# Mutating a nanobody against a Paraburkholderia GTP-binding protein

The target is a GTP-binding protein from Paraburkholderia, possibly just one domain of it. Its binding site is mostly helical, with hydrophobic and aromatic side chains bordered by polar ones.

Target sequence: MRASSKLLMGGATASRVAHPDIDSFCLTYSQALPMQAFETALTVLLGYHGERIPRVKGIGNFIGESRPVVFHGVQQLLHEPLRLEAWPDDDHTTRLVFIVQGLARSVIEETITHFLREAGVEATASC

Starting nanobody: DVQLQASGGGSVQAGGSLRLSCVASQNIDSFMFMGWYRQVPGSQRERVALIFRGGTEYAGSVEGRFTISRDNAKNSIYLQMNNLKPEDSAVYYCRAFPDSSYWGQGTQVTVSS

This is the structural model for those sequences.
């Protein structure tokens, strides 16, 4: 939910407090990723910054998995990944959309990069 | 720079226990996560245990035997190592993210059969 109003709208009821800037951005990765390292990164991000990451959604291309894997995080909880039967098209990039509140994109990128590097993968997000 | 000092290593017979400590030079609440790593000289380091707000994770080889914990008042994390095996012999390091660029001083663990 995007909050940018003059009234007390969105999920916040405190008057003088407009909701902090809610932003959305996407991260994409062109190469297949190590799934366990990626899940760890999301789990750590949501555990530490969960109040500032109300939502994340994405579809992932993972090493050793031919099917796309859907991730969905709400607040501090990463839901069980779901495997789809097939890719919807020829674009097999990993794509994530984050909705954040007062959190820099670089924090999320650096955390993900850290865990990928530990798993032996040098991958940089685009977008 | 964050300074991390690991201690508590030593020699123990297989099946024994040790408890490692790691003291940080600053408030550990500022770290997104902290962890224990180990390395046999001349080889790759491996992550053994990870602690963060929301949970812990363990390498499969130590799950059920090792427990990571933290004490914010002492700016410390710990690794309780039970049922030790010779393959657990290594230098153990602690690290914090994002601000640990150095591995710091490790603590040697030696498990004899």
């Amino acid at each position: 939910m995007r909050a940018s109003s003059k009234l007390l709208m969105g999920g916040a009821t405190a008057s003088r407090v407009a909701h902090p800037d809610i932003d959305s951005f996407c991260l994409t990765y062109s190469q297949a990723l190590p799934m366990q390292a990626f899940e760890t990164a999301l789990t750590v991000l949501l555990g530490y910054h969960g109040e500032r990451i109300p939502r994340v959604k994405g579809i992932g291309n993972f090493i050793g998995e031919s099917r796309p894997v859907v991730f969905h995080g709400v607040q501090q909880l990463l839901h069980e990944p779901l495997r789809l039967e097939a890719w919807p098209d020829d674009d097999h990039t990993t794509r994530l959309v984050f909705i954040v509140q007062g959190l820099a994109r670089s924090v999320i990128e650096e955390t993900i990069t850290h865990f990928l590097r530990e798993a032996g993968v040098e991958a940089t997000a685009s977008c | 720079d964050v300074q991390l000092q690991a201690s508590g290593g030593g020699s123990v017979q297989a099946g024994g226990s040790l408890r490692l400590s790691c003291v940080a030079s600053q408030n550990i609440d500022s770290f997104m996560f902290m962890g224990w790593y180990r390395q046999v000289p001349g080889s790759q380091r491996e992550r053994v245990a990870l602690i963060f707000r929301g949970g812990t994770e363990y390498a499969g080889s130590v799950e059920g035997r090792f427990t990571i914990s933290r004490d914010n008042a002492k700016n410390s994390i710990y690794l309780q190592m039970n049922n030790l095996k010779p393959e657990d012999s290594a230098v153990y390091y602690c690290r914090a993210f994002p601000d640990s660029s150095y591995w710091g001083q490790g603590t040697q663990v030696t498990v004899s059969s």

Every structure here, and every gain or loss in binding, comes from computation and not from measurement. Residues are numbered sequentially along each chain, without an antibody numbering scheme.

At the start, the nanobody's M32, F33, L50 and F52 cover a patch formed by target T43, V44, Y48, T111, H114 and F115. Binder D29 and R53 hydrogen-bond to target Y48, binder E57 to target T40, and CDR3's F97 rests on target E110, T111 and H114. Framework residues Y37 and R47 engage target E118. Each design is made from, and compared with, the best so far, called the working design.

## 1. M32I/F33H

Predicted binding is weaker with these CDR1 mutations. Binder M32 spans target V44, Y48 and T111, whereas the shorter, branched isoleucine reaches only Y48. H33 keeps the ring contacts with target H114 and F115 and adds V44. Lost reach or a more polar ring could be responsible.

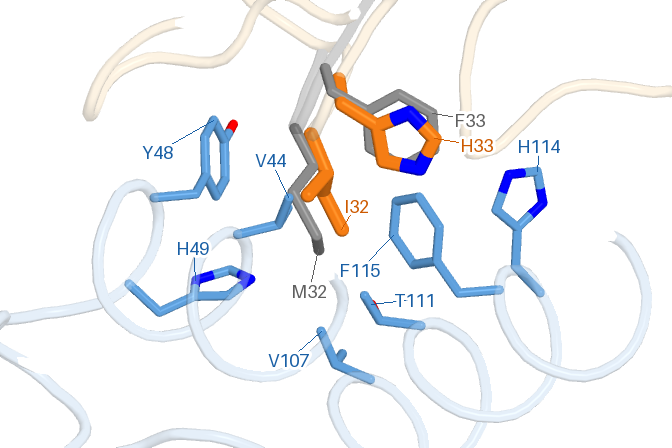
M32I/F33H near target V44, Y48, T111, H114 and F115, with old side chains gray, new ones orange and target residues blue. Only one of the repeated predictions is pictured each time, with dashes for its possible hydrogen bonds; the text counts only contacts that most of the models share.

## 2. S30K/F97Y

This pair comes out ahead in the prediction and becomes the working design. In CDR1, S30 only grazes target Y48, while K30 makes a backbone hydrogen bond to it. In CDR3, Y97 keeps target H114 but gives up E110 and T111. The new bond may help, though the two mutations cannot be judged separately.

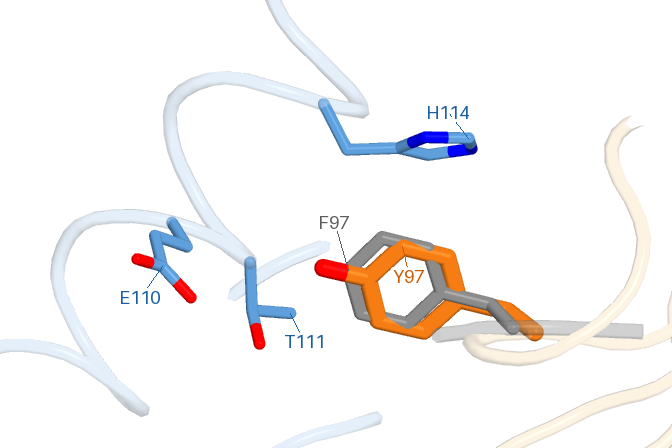
F97Y beside target E110, T111 and H114.

## 3. F52M/R53P/G54N

The design ranks far lower, and its position on the target is uncertain. In the working design's CDR2, F52 lies on target T43 and V44, R53 hydrogen-bonds to the backbone of target Y48, and G54 skims target G47. Proline cannot make arginine's bond, but any of these changes could contribute.

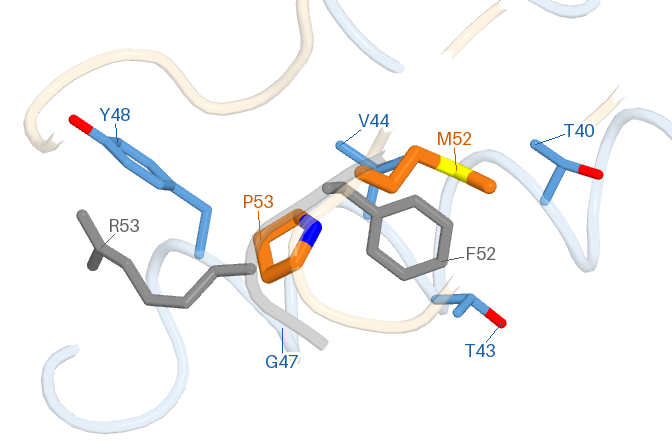
R53P and F52M near target T43, V44, G47 and Y48.

## 4. D29S/F33W/F52R

Predicted binding is much weaker, with no reliable placement. Binder D29 is by now marginal at target Y48, but F33 and F52 cover target V44 from either side. A bulkier ring and a charged side chain plausibly fit that greasy surface poorly.

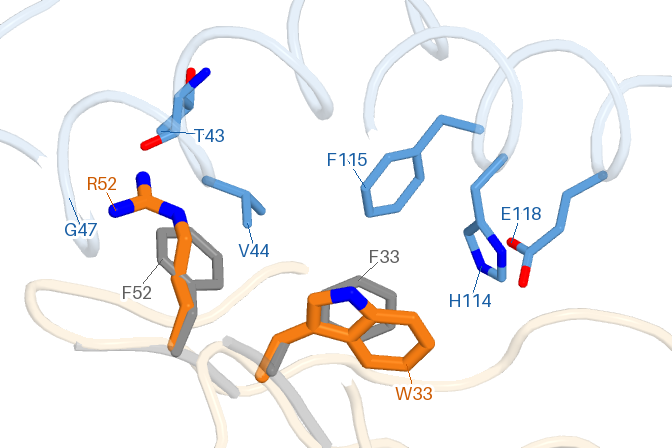
F33W and F52R, overlaid on the earlier design's pose, near target T43, V44, H114 and F115.

## 5. F52M/R95K

This design is predicted to bind worse. Binder M52 lies on target T43 and V44 just as phenylalanine does. In CDR3, R95 has no lasting contact, and K95 only brushes target H114 and E118. These contacts do not explain the decline.

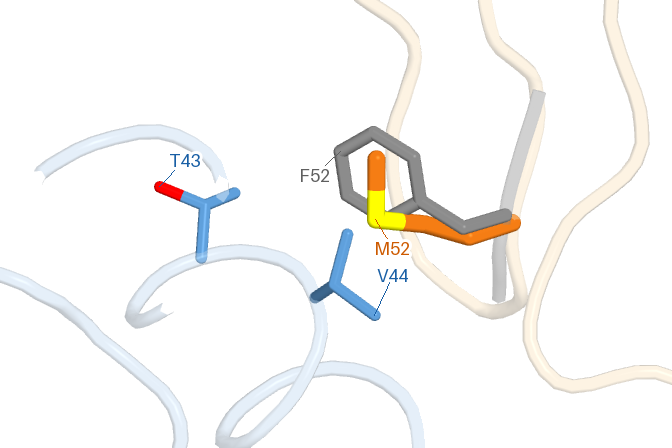
F52M against target T43 and V44.

## 6. D29G/R53K/Y97F

The variant falls far behind in the prediction and has no dependable pose. It alters binder D29 and R53, both beside target Y48, and removes the hydroxyl from the ring on target H114. Lysine keeps the charge at position 53 but may not reproduce arginine's hydrogen bond and packing.

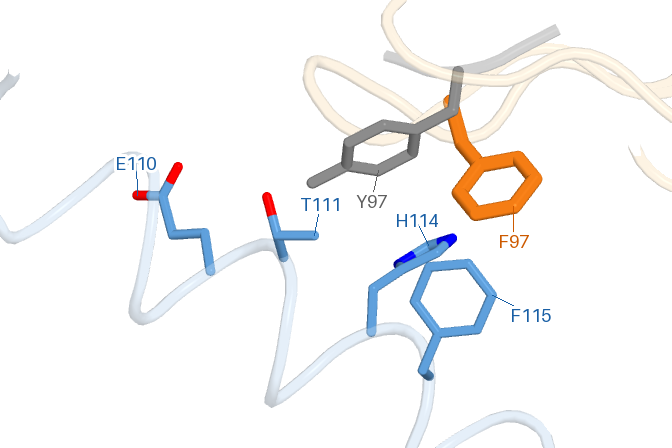
Y97F near target E110, T111, H114 and F115.

## 7. F52M/G54N

The pair ranks lower. Binder M52 again holds target T43 and V44. Where G54 hardly meets the target, N54 settles against target G47 and hydrogen-bonds to the backbone of T43. The contacts look richer, so they leave the loss unexplained.

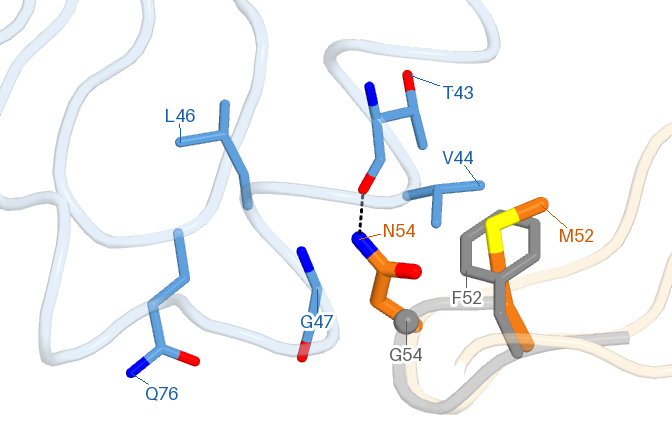
F52M/G54N near target T43, V44, G47 and Q76.

## 8. K30Y/F33I/R53Y

Predicted binding is far weaker, and the complex cannot be modelled with confidence. The mutations replace binder K30 and R53, which both hydrogen-bond to target Y48, and remove the ring covering target V44, H114 and F115. Disturbing both sides of the site may be too much.

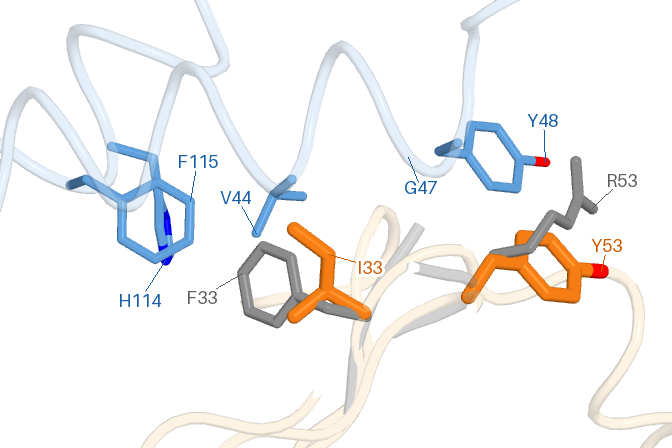
R53Y and F33I, laid onto the earlier pose, near target V44, Y48, H114 and F115.

## 9. F52L/R53Q

This CDR2 pair ranks much lower, without a trustworthy pose. Leucine offers target T43 and V44 a smaller, branched surface than binder F52 does. Glutamine is shorter than R53 and may not reach the backbone of target Y48.

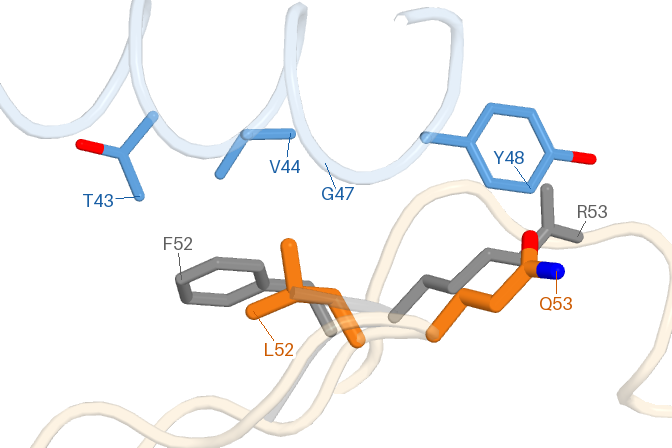
F52L/R53Q near target T43, V44, G47 and Y48.

## 10. F33L/R53I/Y97L

The design is predicted to bind far worse, and its placement is unresolved. Binder F33 and Y97 both rest on target H114, and leucines cannot offer their flat aromatic faces. Isoleucine also lacks the polar tip with which R53 can reach target Y48.

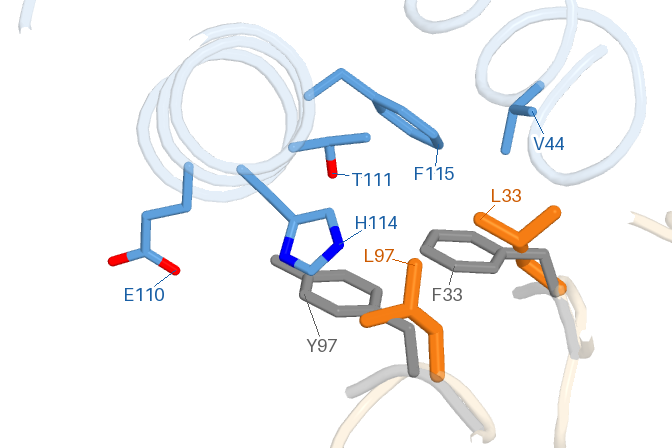
F33L and Y97L, superimposed on the earlier pose, near target V44, H114 and F115.

## 11. G54N/E57T/R95K

Predicted binding is stronger, and this becomes the working design. Binder N54 now lies against target G47 and hydrogen-bonds to its backbone and to target Q76. Binder K95 gains a hydrogen bond to target H114 and a salt bridge with E118.

Binder T57 gives up glutamate's hydrogen bond to target T40, which binder R47 takes over. Binder F52 extends to target G47, while K30 loses its bond to target Y48. G54N and R95K each appeared in a lower-ranked design, so their value seems to depend on the accompanying residues.

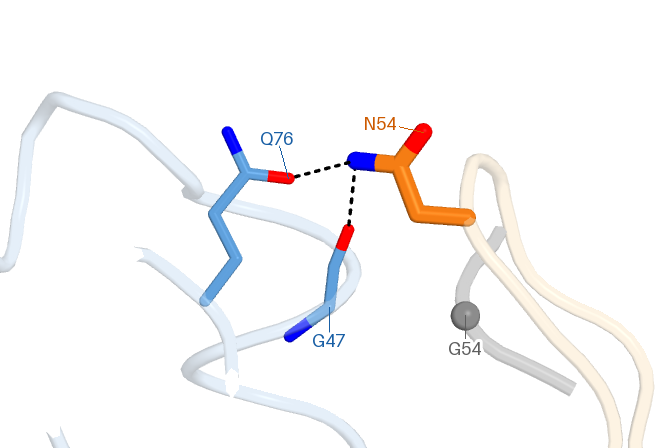
G54N beside target G47 and Q76.

## 12. F52M/R53P/P98N

These mutations rank higher and are carried into the working design. Binder M52 keeps target T43, V44 and G47. P53 still lies on target Y48, though arginine's hydrogen bond is gone, and position 98 has no steady contact before or after. Binder T57 settles onto target T43, and N54 now bonds to target G47 backbone to backbone.

Proline may hold CDR2 in a useful shape. Yet the same M52, P53 and N54 fared badly in design 3, which suggests that T57, K95 or N98 provides a necessary setting.

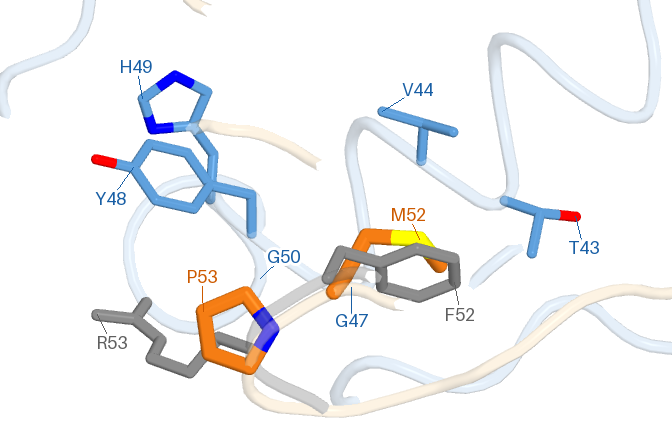
F52M/R53P near target T43, V44, G47 and Y48.

## 13. P53L/N54L/Y97K

The design comes out far behind in the prediction. Binder L53 only grazes target G47 and Y48, losing proline's packing. L54 keeps the backbone bond to target G47 and also touches Q76, while K97 still meets target H114. Much of the contact survives, so loop rigidity or the lost aromatic ring may matter.

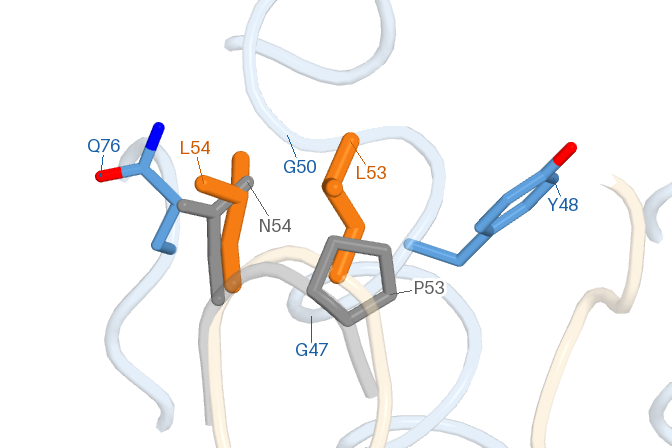
N54L and P53L near target G47, Y48 and Q76.

## 14. L50W/N54L

Predicted binding is much weaker, with no convincing pose. Binder L50 fits against target F115, where tryptophan may be too large. Leucine at 54 could still reach target G47 in design 13, but that design also fell, so neither mutation can be cleared.

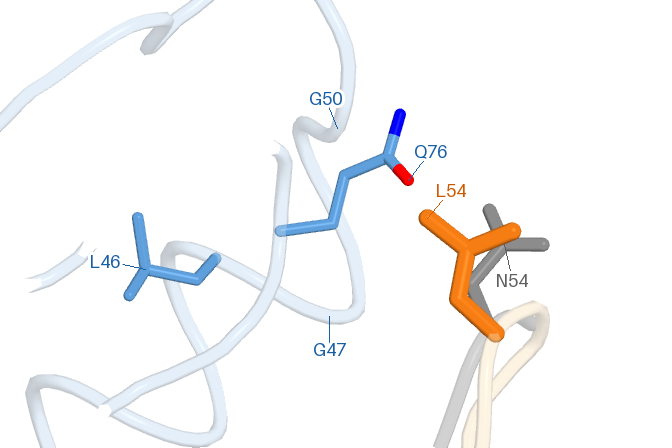
N54L near target L46, G47 and Q76.

## 15. N54Q/T56N/K95N

This variant ranks far lower and cannot be placed reliably. It lengthens binder N54 at target G47 and changes T56, which only skims target T43. Short, neutral N95 cannot supply lysine's salt bridge to target E118, one plausible cost.

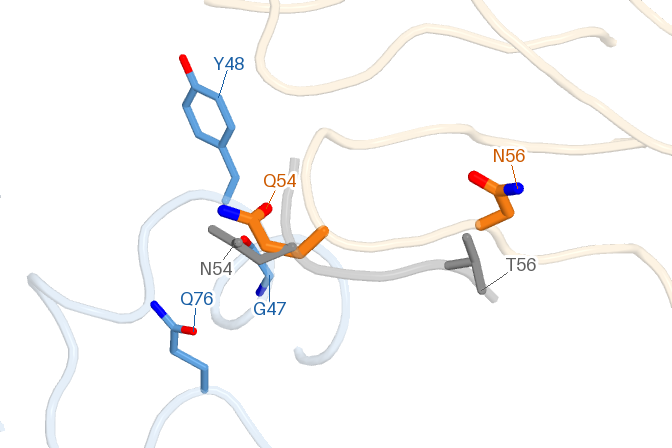
N54Q and T56N near target G47, Y48 and Q76.

## 16. K30W/M32S/L50S

The design is predicted to bind much worse, and its pose is uncertain. Binder K30 is now peripheral, but M32 covers target V44, Y48 and T111, and L50 covers target F115. Small polar serines probably leave those surfaces exposed.

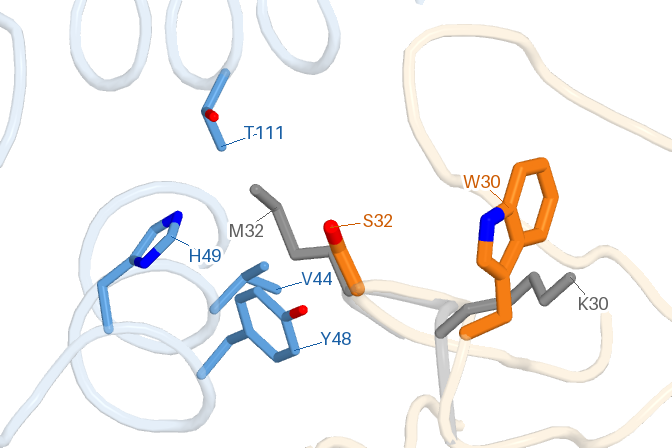
M32S and K30W, overlaid on the earlier pose, near target V44, Y48 and T111.

## 17. F33Y/L50Y/P53M

Predicted binding is weaker. Binder Y33 hydrogen-bonds to target H114 and keeps F115 but leaves V44. Y50 keeps target F115, reaches T40 and bonds to E118. M53 loses proline's hold on target Y48.

Binder R47 abandons target T40 and F115 for a bond to Q36, perhaps crowded by Y50. Binder K30 and N54 gain bonds to target Y48 and T43, respectively. The added hydrogen bonds apparently fail to repay the lost packing.

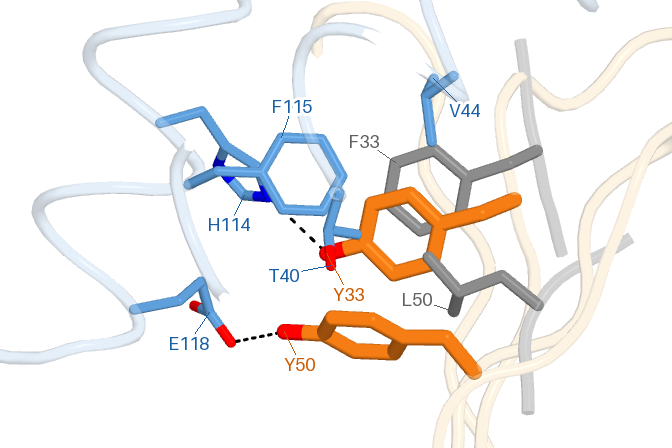
F33Y/L50Y near target T40, V44, H114, F115 and E118.

## 18. M52F/N54G/K95R

Restoring these starting residues puts the design far behind in the prediction. Binder F52 and R95 reach the same target residues as M52 and K95. G54, however, loses its bond and packing at target G47, while binder F33 leaves target V44 and T57 leaves T43. This suggests a looser fit along that helix, though no reversion is tested alone.

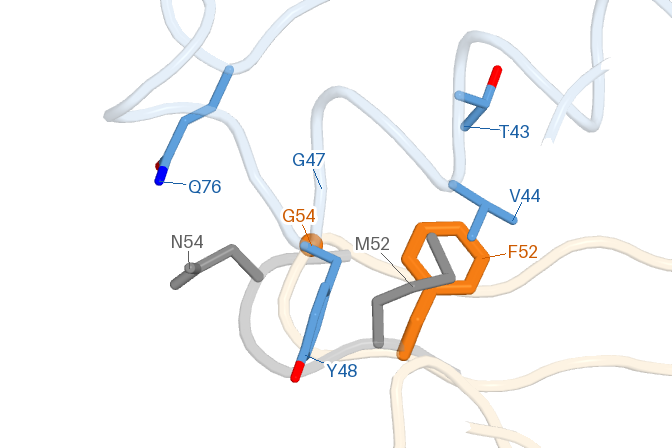
M52F and N54G near target T43, V44, G47 and Y48.

## 19. F31T/Y97S

The pair ranks far lower, with no dependable placement. Binder F31 scarcely meets target Y48 but might support CDR1's shape. Serine at 97 removes the ring that rests on target H114.

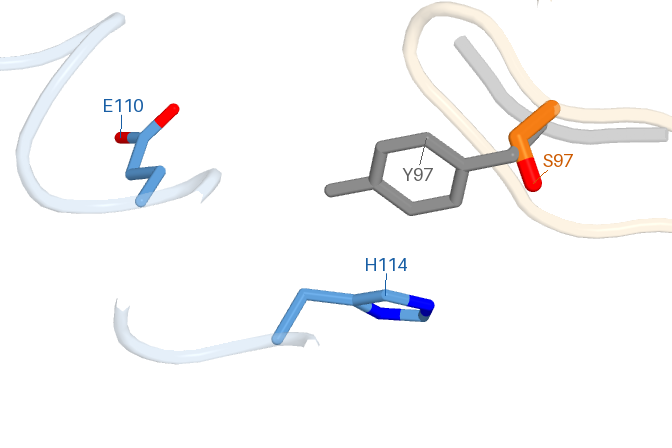
Y97S, laid onto the earlier pose, near target E110 and H114.

## The resulting nanobody

Design 12 is the best overall. It carries S30K/F52M/R53P/G54N/E57T/R95K/F97Y/P98N, has a confidently modelled interface and is predicted to bind far better than the start.

Final sequence: DVQLQASGGGSVQAGGSLRLSCVASQNIDKFMFMGWYRQVPGSQRERVALIMPNGTTYAGSVEGRFTISRDNAKNSIYLQMNNLKPEDSAVYYCKAYNDSSYWGQGTQVTVSS

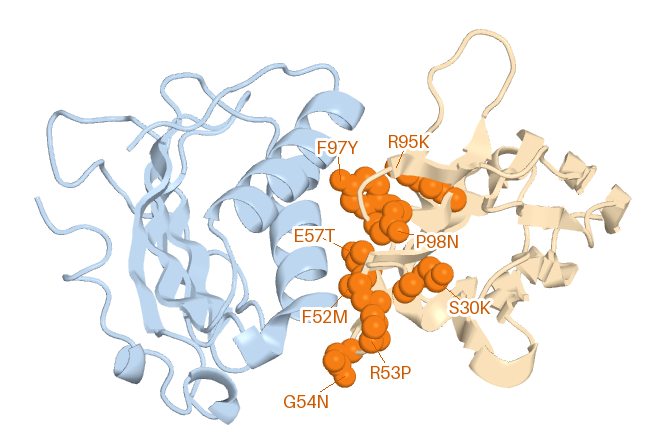
The whole final complex, with the target pale blue, the binder pale orange and side chains that differ from the start shown as orange spheres.

## What this target wants

The predictions favor hydrophobic cover over target V44, Y48 and F115: a long, flexible M32, an aromatic F33 and a medium-sized L50. In CDR2, they favor M52, P53, N54 and T57 together, lying along target T43, V44, G47 and Y48, with a backbone hydrogen bond to G47.

Around target E118, the favored binder offers a hydrogen bond from Y37 and positive charges from R47 and K95. R47 also holds target T40, while K95 and an aromatic residue at 97 engage target H114.

The predictions discourage shrinking binder positions 32 or 50, enlarging 50, removing the rings at 33 or 97, placing a charge at 52, neutralizing 95, and trading packing for extra hydrogen bonds. Because every design changes several residues, these preferences are inferences about combinations, and a mutation that ranks poorly in one setting can belong to a higher-ranked design in another.